Review of a minibinder against a Chloroflexota bis(5'-nucleosyl)-tetraphosphatase

The starting design is a 91-residue minibinder that sits, mainly through its first helix, against the symmetrical bis(5'-nucleosyl)-tetraphosphatase from Chloroflexota.

Target sequence: MLSRTGERIADRVGALPEGLRQHIYRVQQVALDLARQHSIEEEKARLGALAHDVARTMNGEELLRNAREFGITVHPVEEKVPILLHGPVGAEILKRMDGLDDQDVYEAVYWHSTAHAGLGPVGKVVFLSDKLDPQKVSRYPFQRELGDLAVKSLDRAIFEFLNRELVSLLQKGSLVHPVEVEARNDLAIKML

Starting design: MIRISRPDVYRIIDDSRYFMTPKGFKRIRKVADRFMEAHKGEEEVDLDAFARYLKRNLAPKDLQKLLKFLRDRKDSDPSGDHANLLRLLQR

Structure prediction before any mutation:
Amino acid sequence: MLSRTGERIADRVGALPEGLRQHIYRVQQVALDLARQHSIEEEKARLGALAHDVARTMNGEELLRNAREFGITVHPVEEKVPILLHGPVGAEILKRMDGLDDQDVYEAVYWHSTAHAGLGPVGKVVFLSDKLDPQKVSRYPFQRELGDLAVKSLDRAIFEFLNRELVSLLQKGSLVHPVEVEARNDLAIKML
Amino acid sequence: MIRISRPDVYRIIDDSRYFMTPKGFKRIRKVADRFMEAHKGEEEVDLDAFARYLKRNLAPKDLQKLLKFLRDRKDSDPSGDHANLLRLLQR
Repeated sequence: MLSRTGERIADRVGALPEGLRQHIYRVQQVALDLARQHSIEEEKARLGALAHDVARTMNGEELLRNAREFGITVHPVEEKVPILLHGPVGAEILKRMDGLDDQDVYEAVYWHSTAHAGLGPVGKVVFLSDKLDPQKVSRYPFQRELGDLAVKSLDRAIFEFLNRELVSLLQKGSLVHPVEVEARNDLAIKML
Repeated sequence: MIRISRPDVYRIIDDSRYFMTPKGFKRIRKVADRFMEAHKGEEEVDLDAFARYLKRNLAPKDLQKLLKFLRDRKDSDPSGDHANLLRLLQR
């Protein structure tokens, strides 16, 4: 039986385009499997995965407007790359409109694009599960290796992903959000 | 000439799945796969050649859905790849 909040979130996801719903459902299954493997709260991981992309169809103008109305501080990188706000904006929508009050799930949605220094276990599962969607293998050629690593260690898998993503962004001359660098370094310090 | 990596081609195409039906996306992805298979072993491809291939091989409805996606998302892509592909498809 879904909670009242869980039902509202499911209804919101049901209104999303079919392609995005199917992505969300695949990520939800990956998150359940990964949470079980690591003895992390399966119900929180499932809910975070279900909810992670609720703002994904918003365009840049909508994301910037909503972030400002919600009081989210918009980083200069996010001004230029507004899609980076779909986690923060989505998390606030869930909190304000759907009654989400679980901090672990909120943070999992908020930081699912960039990770975050000090991200909790639920957030780590959701972050990785989004990258491990089987239909993203062409975008992430290293996905099989990432999945194998995630079974052994969430931290090592996130660290590997962030390293590869940062290298790719730097090689293209693309903007890098400082939160990604801080998240990568937080993990690197723990592994020294 | 605009060169684009294989992973970046798939980043652009696969992001479009969120804005169309699974069957519509599969048709677009299949055309992209055929182009990229013809260029296997190349780490980067010519974006203009890719755009011309898409124009010739996508049904008009699928091309219009891809164009709408690119138009709606061009300002969200700091690499400029969405905007570049959109411009080339509109020639």

On binder helix 1, D8 forms a salt bridge with target K172, D15 pairs with target R56 and R139, and Y18 rests against target L20, H23 and R56. Helix 2, helix 4 and the loop around binder P78 supply further contacts. All structures and binding effects described here are computed, not measured. Every change is to the binder, and each design is built on the running best and compared with it.

Design 1. The P7I and D75T variant is predicted to be detrimental to binding. Binder P7, in helix 1, lies against target P141, while loop residue D75 only grazes target K80 and P82. The variant has no reliable placement on the target, and neither change can be blamed alone.

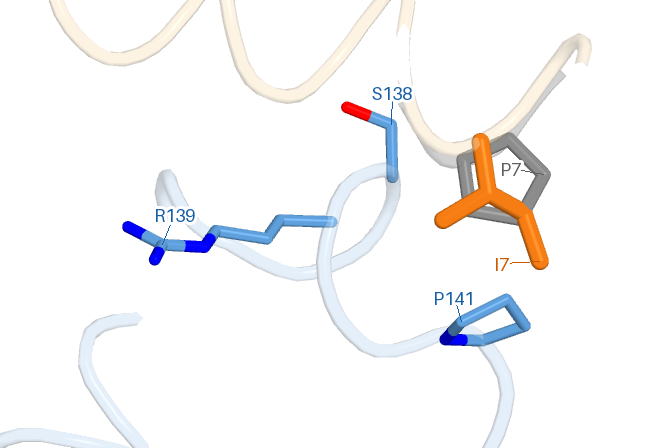
P7I near target S138, R139 and P141, with the old side chain gray, the new one orange and target residues blue. Dashes in these pictures mark polar contacts in a single prediction; only those that persist from model to model count as bonds in the text.

Design 2. With Y10F and D15R, the design is modelled as a compromised binder. In helix 1, Y10 touches target S138 and D15 bridges target R56 and R139. The new pose is uncertain, but an arginine facing two arginines plausibly repels them. The effect of losing the tyrosine hydroxyl cannot be separated out.

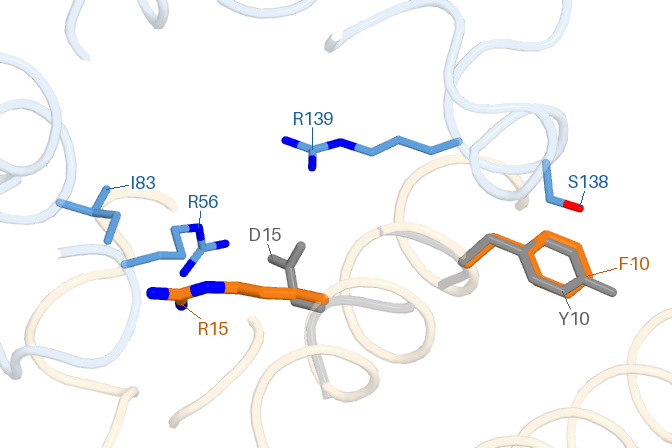
D15R and Y10F laid onto the earlier design's pose, with target R56, I83, S138 and R139.

Design 3. The prediction for D15N is impaired binding to the target. Asparagine keeps roughly the shape of aspartate but lacks the charge that pairs with target R56 and R139. No dependable pose emerges, which suggests that the charge itself matters here.

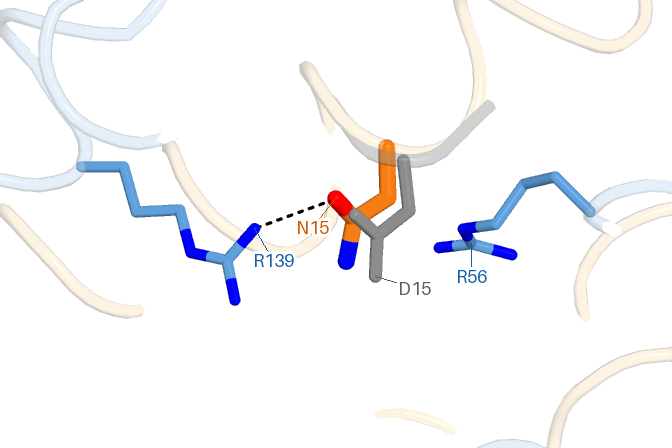
D15N beside target R56 and R139.

Design 4. With D77S in place, the binder is expected to bind far better, and this becomes the running best. The loop aspartate has no steady partner, and serine merely brushes target V81. Elsewhere, binder R17 gains a hydrogen bond to target Q135 and binder D75 settles against target P82, although binder R11 nears the like-charged target R139. Shedding a charge beside a nonpolar patch may help the loop seat; the serine's own contact hardly explains so large a gain.

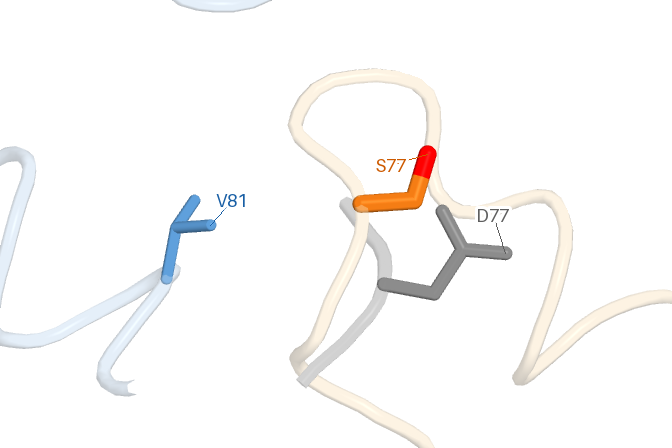
D77S beside target V81.

Design 5. Y10T and R73M together give a far poorer predicted binder than the running best. R73, in binder helix 4, hydrogen-bonds to the backbone of target R56, T57 and M58, which a methionine side chain cannot do. Threonine may also fall short of target S138. The variant cannot be placed with confidence, and either change could contribute.

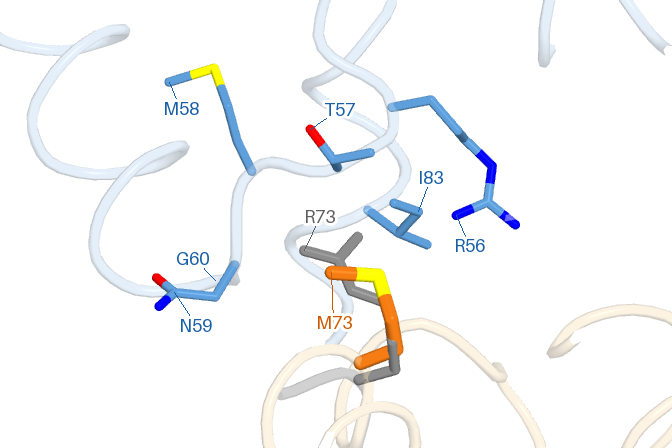
R73M with target R56, T57, M58 and I83.

Design 6. For F19M, the computed verdict is detrimental. Both side chains, at the end of helix 1, lie against target T57, so the contacts do not explain the loss.

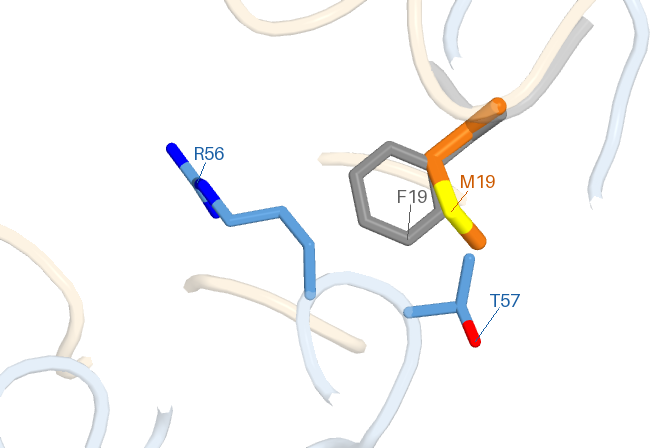
F19M beside target R56 and T57.

Design 7. Variant R73V is modelled as a severely compromised binder. Valine is short and has no side-chain donors for the backbone of target R56, T57 and M58, and the pose becomes uncertain. Those hydrogen bonds appear to outweigh the cost of holding an arginine near the positive target R56.

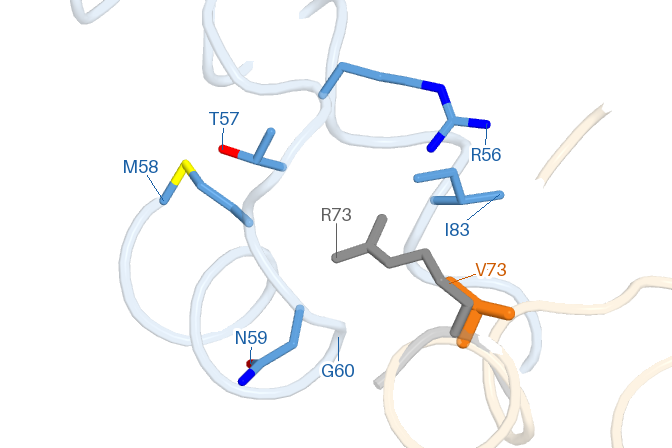
R73V with target R56, T57, M58 and I83.

Design 8. The prediction for R17E is greatly improved binding, and the change joins D77S in the running best. The helix 1 arginine touches target G19 and hydrogen-bonds to target Q135, but sits close to target R26. Glutamate gives up Q135, keeps G19 and forms a salt bridge with R26. Turning a repulsion into an attraction is the likely source of the gain.

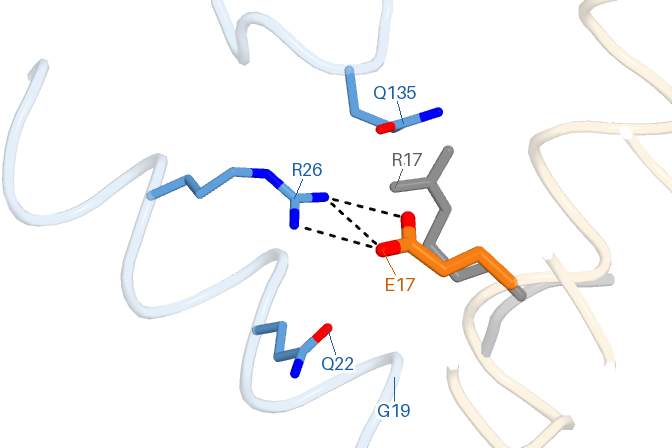
R17E among target G19, Q22, R26 and Q135.

Design 9. With R11P in place, the binder is expected to bind far worse. Proline still touches target R139 and removes a positive charge near target R139 and K172. However, binder P7 loses target R139 and P141, and binder E17 loses target G19. Lacking a backbone amide hydrogen, proline probably distorts helix 1.

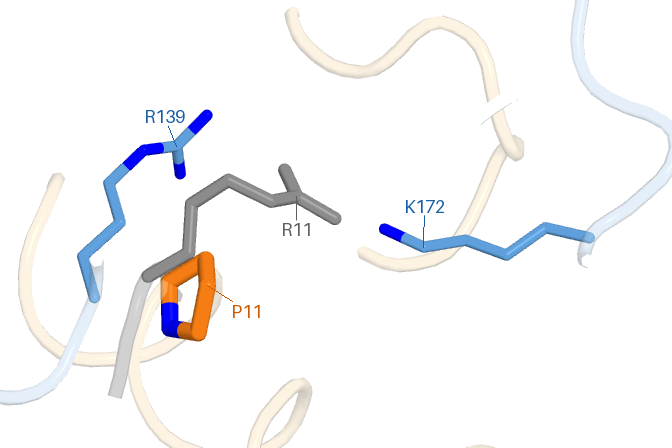
R11P beside target R139 and K172.

Design 10. D72A leaves predicted binding on par with the running best and is not kept. This helix 4 aspartate only skims target N59, and alanine skims N59 and G60, consistent with a peripheral position.

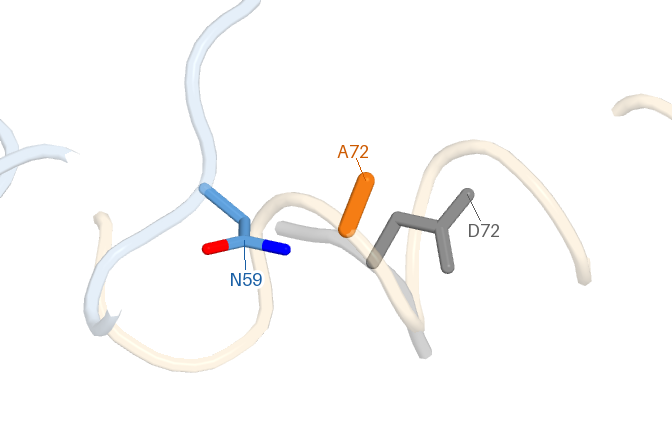
D72A beside target N59.

Design 11. For D8A with F25M, the computed verdict is detrimental. Binder position 8 loses its salt bridge to target K172, and position 25, in helix 2, loses its packing against target Q135. Nearby contacts shift too: binder Y18 trades target H23 for P17, and binder F19 leaves target T57. The cost cannot be divided between the two changes.

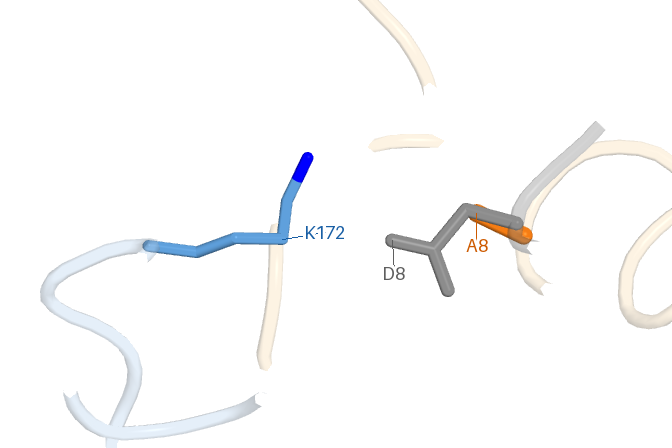
D8A beside target K172.

Design 12. Variant D8M is modelled as a weaker binder. Methionine lies against target K172 but cannot pair with its charge, suggesting that packing is no substitute for this salt bridge.

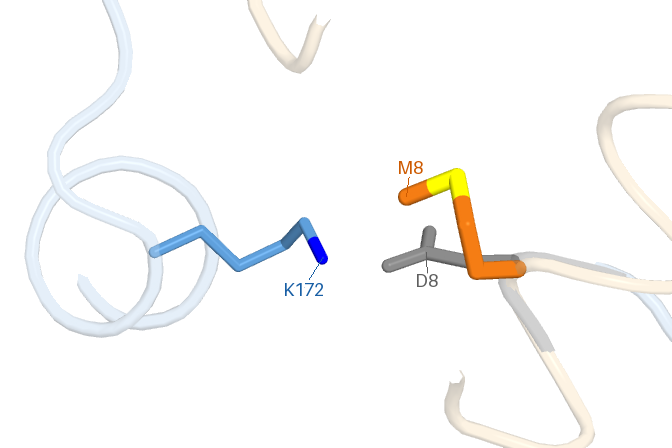
D8M beside target K172.

Design 13. The prediction for D15L with E17N is impaired binding. Salt bridges to target R56 and R26 give way to glancing contacts, leucine with target R56 and asparagine with target G19. This fits a need for acids along helix 1, though it isolates neither position.

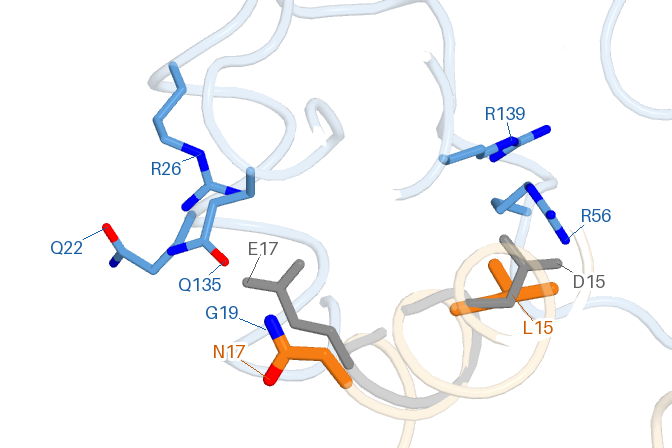
E17N and D15L with target G19, R26, R56 and R139.

Design 14. With P22L in place, the binder is expected to bind about the same, and the running best stands. In helix 2, proline rests on target E18. Leucine keeps that contact, reaches target Q22 and allows a backbone hydrogen bond to E18, yet these additions bring no clear benefit.

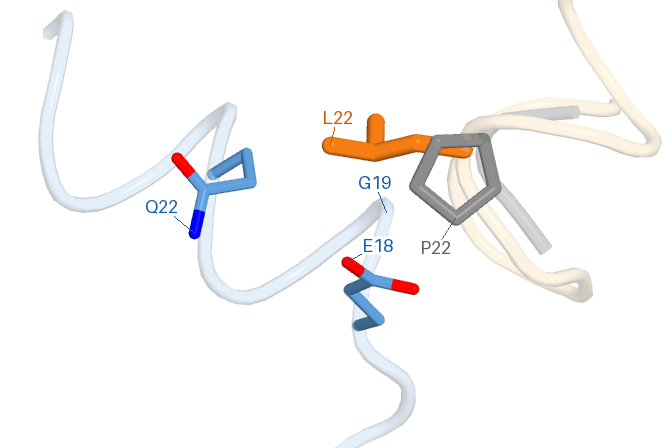
P22L with target E18, G19 and Q22.

Design 15. S76N is predicted to be level with the running best and is not carried forward. The larger loop residue sits more fully against target I83. Meanwhile binder R73 gains packing against target T57 but loses its hydrogen bond to the target R56 backbone, so the effects may cancel.

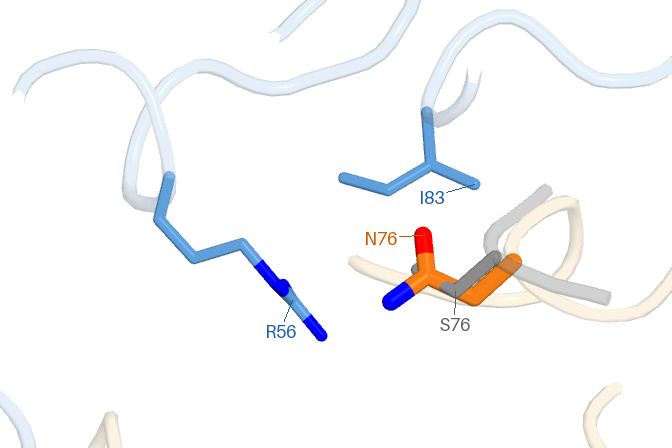
S76N near target R56 and I83.

Design 16. For F19S with P22V, the computed verdict is beneficial, and both enter the running best. Serine gives up the phenylalanine's contact with target T57 and just reaches target P17. Valine keeps proline's contact with target E18, adds a backbone hydrogen bond to it and touches target Q22. Leucine makes the same contacts in design 14 without a gain, so they do not explain the result by themselves, and the credit belongs to the pair.

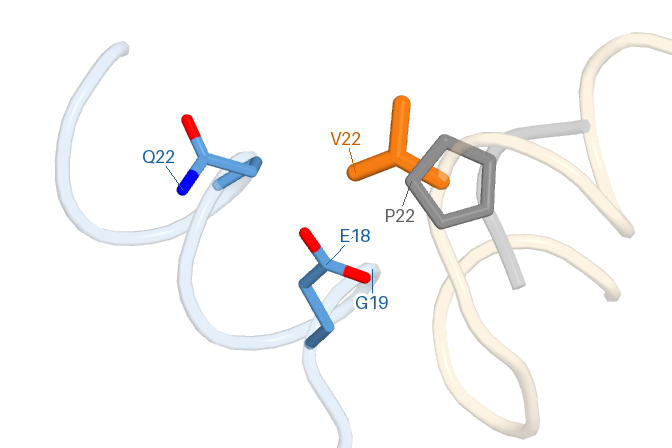
P22V with target E18, G19 and Q22.

Design 17. Variant E17W is modelled as a much weaker binder. Tryptophan lies against target H23 and Q135, giving up target G19 and the salt bridge to target R26. Binder Y18 also loses its hydrogen bond to target H23, and binder F25 leaves target Q135, as though the bulky ring displaces its neighbours.

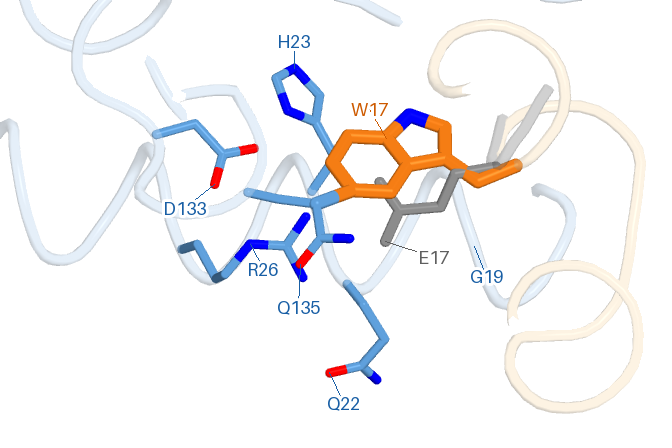
E17W among target G19, H23, R26, D133 and Q135.

The best overall is design 16, which carries R17E, F19S, P22V and D77S. It has a confidently modelled interface and is predicted to bind far better than the start.

Final design: MIRISRPDVYRIIDDSEYSMTVKGFKRIRKVADRFMEAHKGEEEVDLDAFARYLKRNLAPKDLQKLLKFLRDRKDSSPSGDHANLLRLLQR

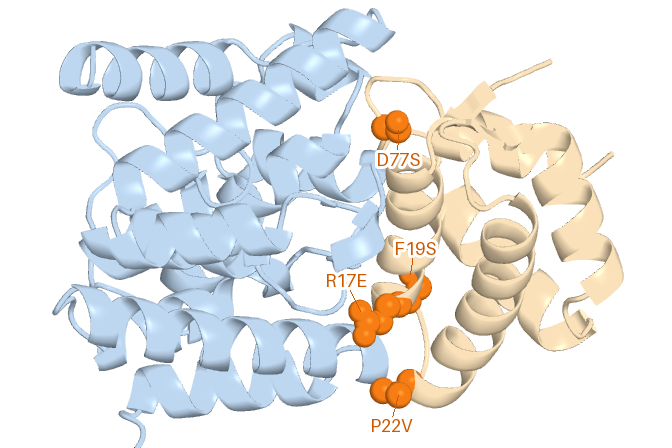
The whole final complex, with the target pale blue, the binder pale orange and side chains that differ from the start as orange spheres.

The predictions favor an intact first helix that presents acids to the target's basic residues: binder D8 to K172, binder D15 to R56 and R139, and binder E17 to R26. They also favor arginine at binder position 73, bonding to the backbone of target T57 and M58, and a small neutral serine over aspartate at position 77. Serine at binder position 19 and valine at 22 are favored as a pair, while positions 72 and 76 tolerate the substitutions tried. Binder Y18, R29 and P78 also carry contacts, the last with the nonpolar target V81, L169 and L175, but alternatives there are untested.

The predictions argue against neutralizing or reversing the three acids, placing proline at binder position 11, methionine at 19 or a bulky aromatic at 17, and exchanging binder R73 for a nonpolar side chain.